How do you grip a surface built largely from loops of serine and glycine? This site, on a chagasin domain protein (proteinase inhibitor family I42) from Micromonosporaceae, mixes those small residues with bulky tryptophans and positively charged arginines. A binder has to deal with polar backbone, greasy rings and charge all at once.

The target sequence: MARLELTEADAGRSYPAAPGDLVVVQLAETPSSGYRWQLDAVDSAVLAPAGDSFRPEREGWGGVGSRQLRFTATGGGRTALRLVLSRGWEAGERPARRFEVTIHVTDPVRSD

The starting binder, a helical miniprotein of 68 residues: SEEETLAEIAQTIRDFLRVMKPKAKSDADLFKMGEDFVKKDFMPYFGKDMNKKIFEEMKKAHEVVIGE

Predicted complex (target, then binder):
Amino acid sequence: MARLELTEADAGRSYPAAPGDLVVVQLAETPSSGYRWQLDAVDSAVLAPAGDSFRPEREGWGGVGSRQLRFTATGGGRTALRLVLSRGWEAGERPARRFEVTIHVTDPVRSD
Amino acid sequence: SEEETLAEIAQTIRDFLRVMKPKAKSDADLFKMGEDFVKKDFMPYFGKDMNKKIFEEMKKAHEVVIGE
């Protein structure tokens, strides 16, 4: 099992993965703003969401931090992974930021 | 600063309550929506003293929004 770690600098690129690999995206987020990175689009048969967490960048009050979004490569195929920075309760507006990569997961070993 | 952060949070709470007001069954229902919102979206990221201030801002925001 390998771990592919991505940041905003990786946006627009394509990466290979194998079934069972963990894809981890770390993106800047400021909780006081109310904006949150949210999953916009993925083929969940290829990459399945595996939770998220937040780490403040600095100890103490009010700083920016990093949202970590995790995905497990589950089936062979190619998928876009699209994330958007938005206020989820506020419908109809363009997201404040977008992130997208393409992940190509190799076919699992077949035993038939 | 703390003051700037609270002002940003207060504006966000007002924005949230304005979006939710047409969906709320009553002013009390809107209050509960605001309470749940700050508990989920803000309070996990701040300490006890700041969370008291955030809750006070939610109460102020609720009074503003129901009076519009």
């Amino acid at each position: 099992m390998a771990r592919l770690e991505l940041t905003e600098a990786d946006a627009g690129r394509s990466y290979p993965a194998a079934p069972g690999d963990l894809v981890v995206v770390q993106l800047a987020e400021t909780p006081s703003s109310g904006y949150r990175w949210q999953l916009d689009a993925v083929d969940s048969a290829v990459l399945a969401p595996a939770g998220d967490s937040f780490r403040p960048e600095r100890e103490g009050w009010g700083g920016v931090g990093s949202r970590q979004l995790r995905f497990t490569a589950t089936g062979g195929g190619r998928t876009a992974l699209r994330l958007v920075l938005s206020r989820g309760w506020e419908a109809g507006e363009r997201p404040a930021r977008r992130f997208e990569v393409t992940i190509h997961v190799t076919d699992p070993v077949r035993s038939d | 600063s703390e003051e700037e952060t609270l002002a940003e949070i207060a504006q966000t709470i007002r924005d949230f309550l304005r979006v939710m007001k047409p969906k709320a069954k009553s002013d009390a229902d809107l209050f509960k929506m605001g309470e749940d919102f700050v508990k989920k979206d803000f309070m996990p990221y701040f300490g006890k003293d700041m969370n008291k201030k955030i809750f006070e801002e939610m109460k102020k925001a609720h009074e503003v929004v129901i009076g519009e």

Every structure and outcome here is computed, and none is measured. A script chooses the swaps and applies each set to the running best.

## Design 1: I9T

I9T ranks higher than the starting binder and becomes the running best. In the binder's first helix, I9 rests against the target's S32, while the smaller threonine only grazes it. Nearby, binder T12 gains a hydrogen bond to the S32 backbone and a contact with target S33, and binder G47 forms a backbone hydrogen bond with target G60. Less bulk may let the helix settle against the serine loop.

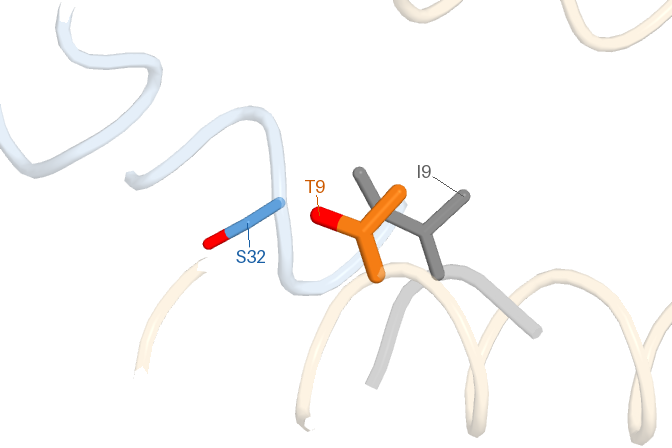
I9T beside target S32, with the old side chain in gray, the new one in orange and the target in blue. These views use one predicted model apiece and draw its polar contacts as dashes; only those that persist from model to model count as bonds in the text.

## Design 2: Y45K+F46S

Y45K+F46S is a large predicted loss. Binder Y45 lies against target P31 and F54 and hydrogen bonds to R67 and G62, while binder F46 covers target W61 and G62. Neither replacement keeps a stable contact. Other binder residues move onto W61, apparently without making up for the missing rings.

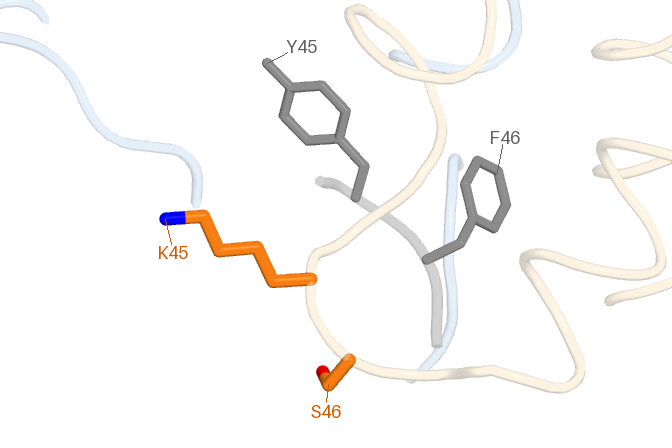
Y45K+F46S, with the old binder overlaid on the new pose and no target residue near enough to draw.

## Design 3: E8I+D15E+V19S+F42K

By the model, E8I+D15E+V19S+F42K is far less likely to bind. In the running best, binder E8 and F42 meet target S32, D15 pairs with target R87, and V19 touches target W89. The variant cannot be placed reliably, so its contacts cannot tell us which swap is responsible.

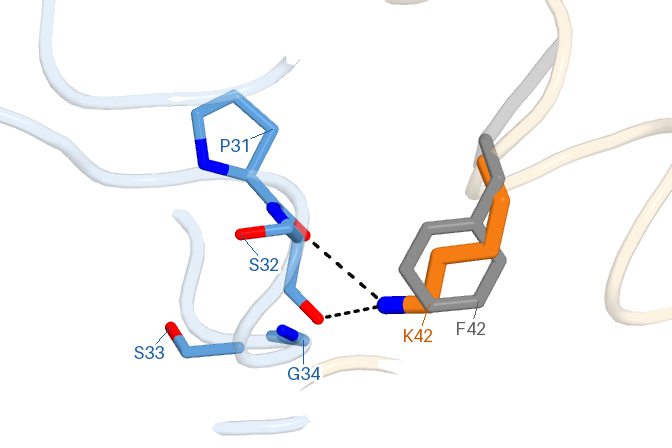
F42K with target P31, S32, S33 and G34.

## Design 4: E8Y

E8Y ranks far lower. The binder's glutamate hydrogen bonds to target S32 and sits against both S32 and S33. Tyrosine still touches S32 but gives up the bond and the S33 contact. This suggests that the small polar patch is better served by a carboxylate than by a bulky ring.

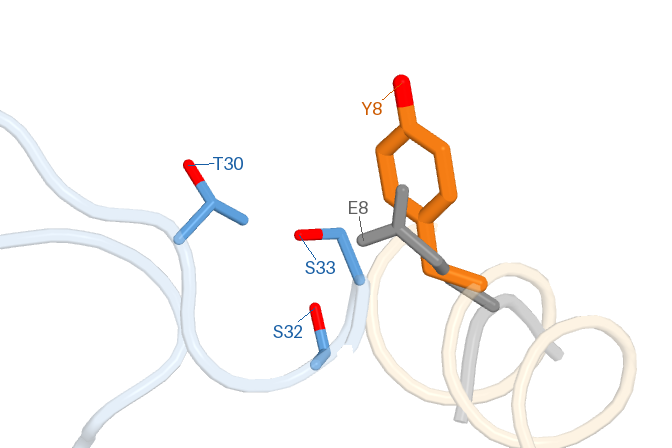
E8Y with target T30, S32 and S33.

## Design 5: V19F+F46Y+A61V+H62F

V19F+F46Y+A61V+H62F is inferior by the score. Binder F19 touches target W89 as valine did, and Y46 keeps the contacts with target W61 and G62. The swaps in the binder's third helix stay off the interface. Binder D15 shifts from target W89 toward R87, but such modest changes do not explain the result.

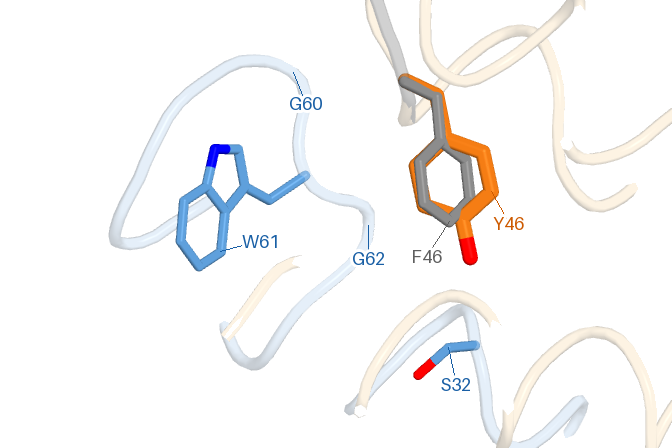
F46Y with target S32, G60, W61 and G62.

## Design 6: T9I+V19F+M20K+F46Y

With T9I+V19F+M20K+F46Y, the predicted loss is large. Isoleucine returns to target S32, undoing the first design's swap, and binder F19 stays on target W89. Binder Y46 adds a hydrogen bond to the backbone of target G62, but its neighbors Y45 and G47 lose their backbone bonds to that glycine loop. Binder K20 makes no lasting target contact, though replacing methionine with a charge could unsettle the fold.

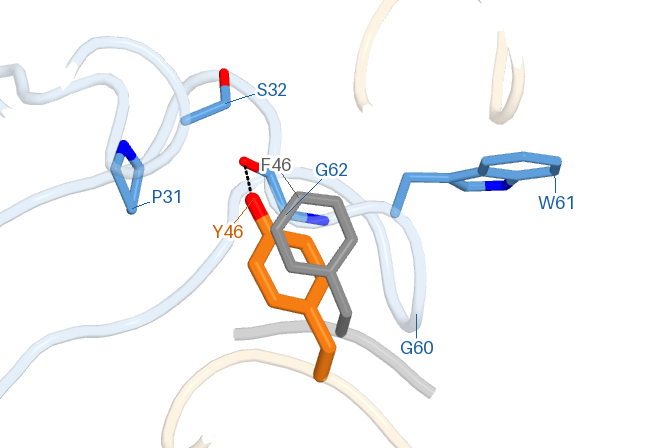
F46Y among target P31, S32, G60, W61 and G62.

## Design 7: D41E+F46T

D41E+F46T is a predicted gain, and both swaps carry forward. Binder E41 keeps the backbone hydrogen bond to target R36 and adds a salt bridge, plausibly because glutamate reaches one carbon farther than aspartate. The smaller T46 still touches target W61, which now also meets binder T5, T9 and F42, although the backbone bonds to target G60 and G62 disappear. Either swap, or both, could account for the gain.

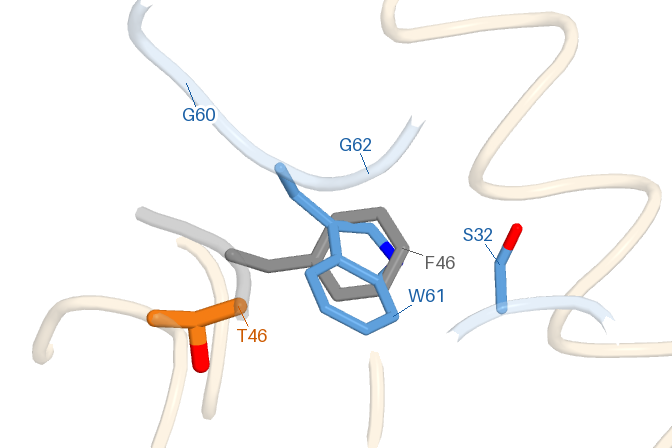
F46T with target S32, G60, W61 and G62.

## Design 8: E41Q+F42Y

E41Q+F42Y is far inferior by the score. Binder Q41 can hydrogen bond to target R36 but has no charge for the salt bridge. Binder Y42 bonds to the backbone of target S32 and loses phenylalanine's contact with P31. The new hydrogen bonds seem a poor trade, though the two effects cannot be separated.

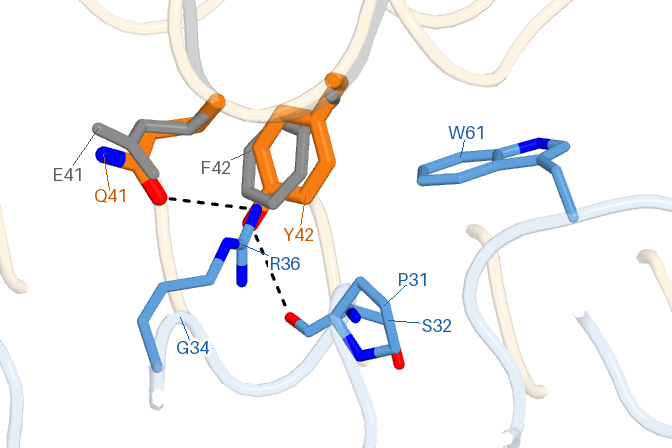
E41Q+F42Y with target P31, S32, G34, R36 and W61.

## Design 9: S26N

S26N ranks about level with the running best and is not kept. Neither serine nor asparagine in this binder loop holds a contact with the target, so the interface probably has little reason to respond.

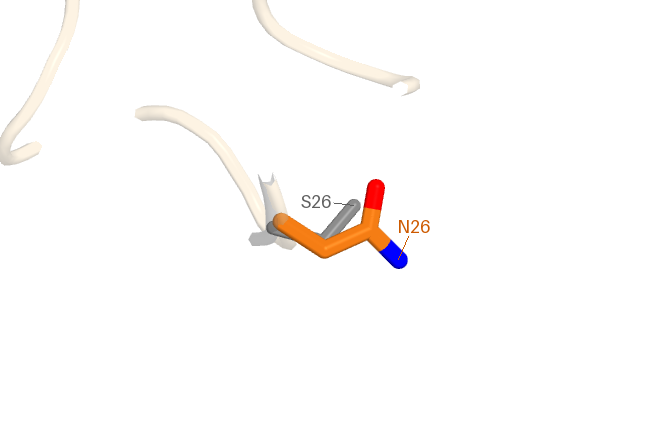
S26N, with no target residue close enough to show.

## Design 10: L6V+D15E+E41D+F42S

L6V+D15E+E41D+F42S brings a steep predicted loss. Binder E15 preserves the salt bridge to target R87, and V6 gives up only a glancing contact with target W61. The second helix changes more: D41 loses the salt bridge to target R36, and S42 makes a backbone bond to R36 but leaves target P31, S32 and W61. Binder P44 moves onto target P31 and F54, and Y45 loses its bond to target R67, suggesting that the helix has shifted.

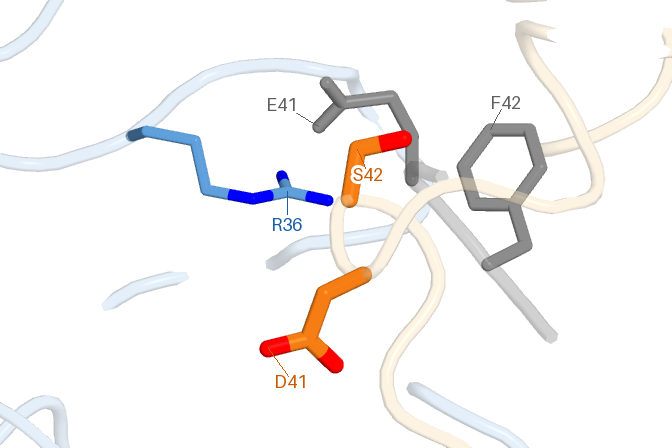
E41D+F42S near target R36, with the old binder overlaid on the new pose.

## Design 11: F16P+E41K

F16P+E41K ranks much lower. The model finds no dependable arrangement for the pair of proteins, so any explanation is an inference. Proline removes the binder ring that lies on target W89 and may break the first helix, while lysine puts a positive charge where glutamate paired with target R36.

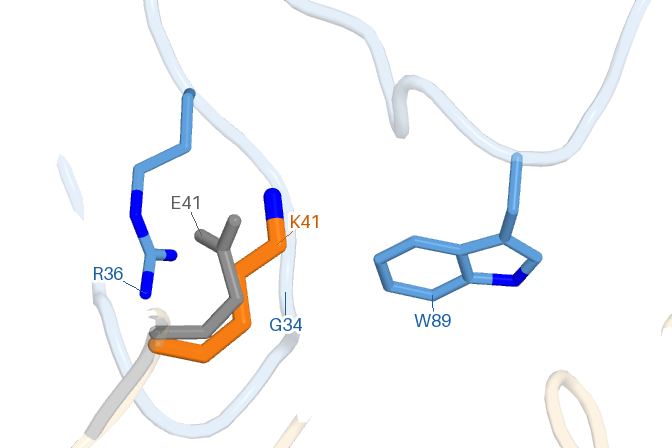
E41K with target G34, R36 and W89, the variant overlaid on the earlier design's pose.

## Design 12: T9A+V19K

T9A+V19K leaves the ranking essentially unchanged, and the running best stands. Binder A9 cannot make threonine's hydrogen bond to target W61, and binder T5 and F42 also leave that ring. Meanwhile, binder K19 keeps the contact with target W89 and adds a salt bridge to E93, and the backbone bonds to target G60 and G62 return. These changes may simply cancel.

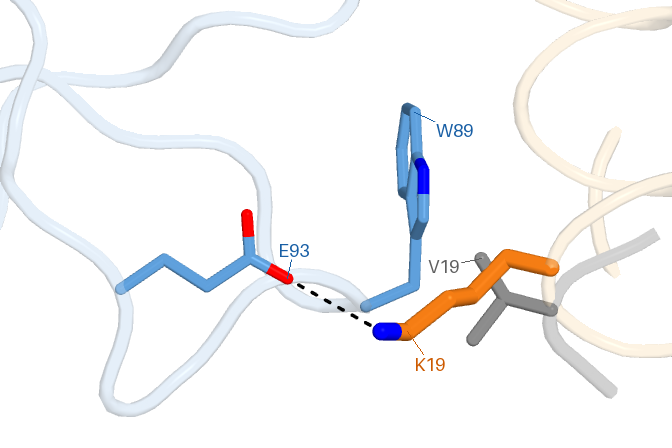
V19K with target W89 and E93.

## Design 13: L6V+F37L+F42Y+Y45W

The model rates L6V+F37L+F42Y+Y45W much less likely to bind. Binder V6 touches target W61, L37 stays on target W89, and Y42 hydrogen bonds to the backbone of target P31 and S32. Binder W45 retains only target F54, losing P31, W61 and the hydrogen bond to R67. The missing tyrosine hydroxyl is one plausible cause among several.

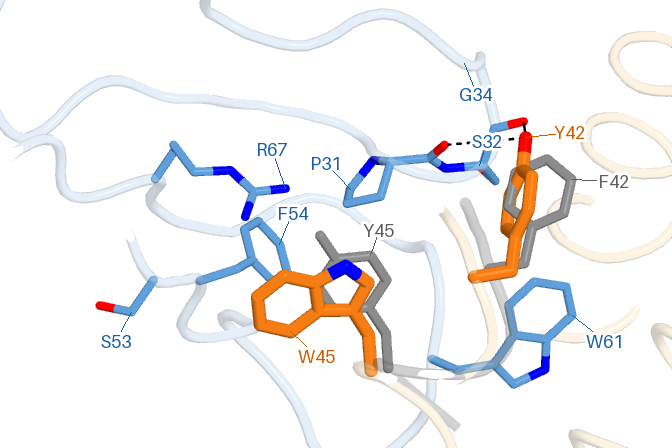
F42Y+Y45W with target residues including P31, S32, F54, W61 and R67.

## Design 14: V19T+F42W

V19T+F42W falls far below the running best. Binder T19 still touches target W89. Binder W42 keeps target S32 and W61 but loses P31, and binder T9 now leans on W61 without a hydrogen bond. The larger ring may fit poorly, or the more polar threonine may be a worse partner for W89.

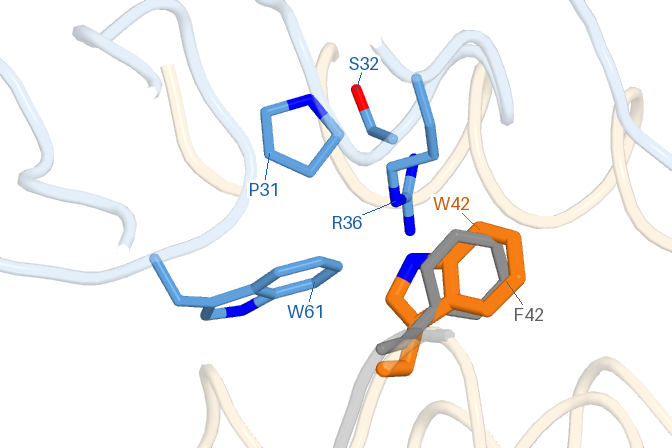
F42W with target P31, S32, R36 and W61.

## Design 15: K32R+F42L+M43Y+G47D

K32R+F42L+M43Y+G47D is superior by the score and becomes the running best. Binder D47 rests on target G60 and bonds to it backbone to backbone, T46 also reaches G60, and Y45 regains its backbone bond to target G62. Binder L42 only brushes target P31, S32 and R36, binder T9 loses its bond to target W61, and binder R32 and Y43 make no stable target contact. A closer fit along the glycine loop is a reasonable explanation, but no single swap can take the credit.

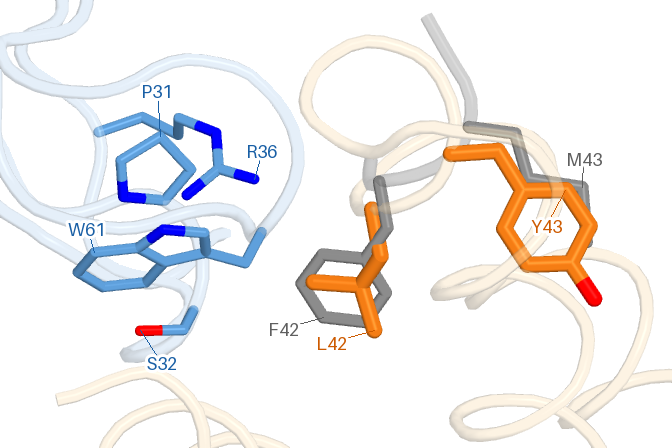
F42L+M43Y with target P31, S32, R36 and W61.

## Design 16: F16V

F16V is a predicted loss. Valine still reaches target W89, while binder D15 no longer lies as snugly against target R87. A small branched side chain probably covers tryptophan less well than a flat ring does, and it is also less at home in a helix.

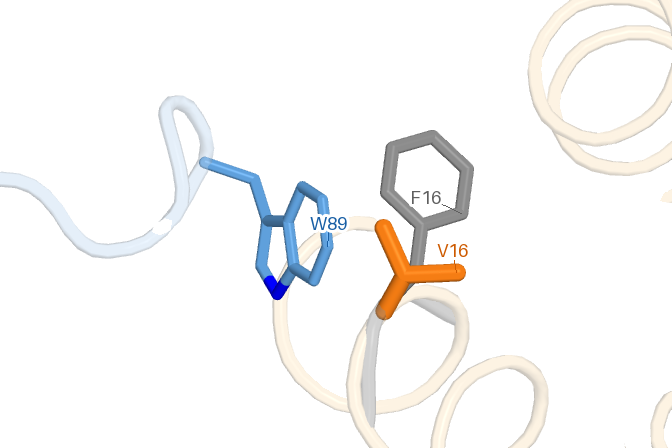
F16V beside target W89.

## Design 17: T12E

T12E ranks far lower. Binder T12 hydrogen bonds to the backbone of target S32 and S33 while nestling against S33 and W89. With glutamate there, the model gives no trustworthy placement. A longer, charged side chain probably cannot fit a spot that suits threonine's hydroxyl and methyl groups.

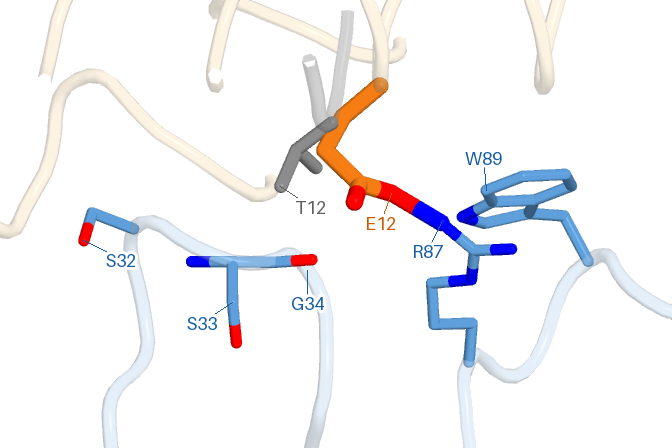
T12E with target S32, S33, G34, R87 and W89.

## What this target wants

The overall best is design 15, which ranks far higher than the start and carries I9T+K32R+D41E+F42L+M43Y+F46T+G47D. Its interface is predicted with confidence.

Its sequence: SEEETLAETAQTIRDFLRVMKPKAKSDADLFRMGEDFVKKELYPYTDKDMNKKIFEEMKKAHEVVIGE

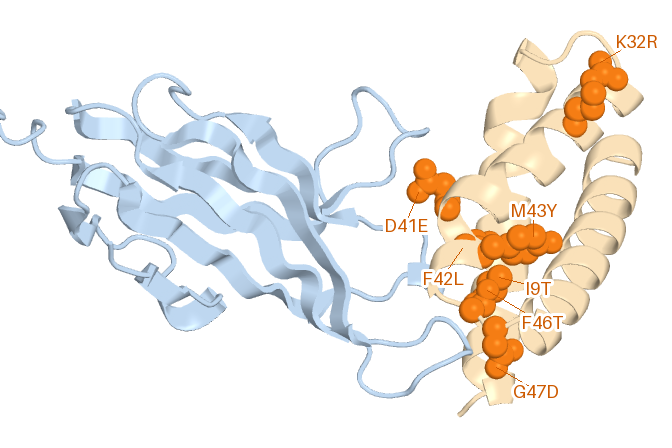
The whole final complex, with the target in pale blue, the binder in pale orange and the side chains that differ from the start as orange spheres.

Along the target's S32 and S33, the predictions favor well-fitted polar groups: glutamate at binder position 8, threonine at 12, and threonine over isoleucine at 9. Against target W89, they prefer phenylalanine to valine at binder position 16, with V19 and F37 completing the nonpolar cover. The preferences at 8, 9, 12 and 16 are the clearest, because single swaps isolate them.

The rest of the evidence comes from combined swaps. The favored design gives the target's arginines partners, matching binder D15 with R87, E41 with R36 and Y45 with R67, while the Y45 ring also lies on target P31 and F54. Binder residues 45 to 47 hold the glycine loop through backbone hydrogen bonds, with a compact threonine at 46, and binder E2, T5, T46 and M50 gather around target W61.

The predictions argue against a bulky ring at binder position 8 and a long, charged side chain at 12. More tentatively, they disfavor proline in the first helix and any of the tried replacements for E41 or Y45. At position 42, they point toward leucine or phenylalanine, since every design with a polar, charged or larger residue there ranks far lower.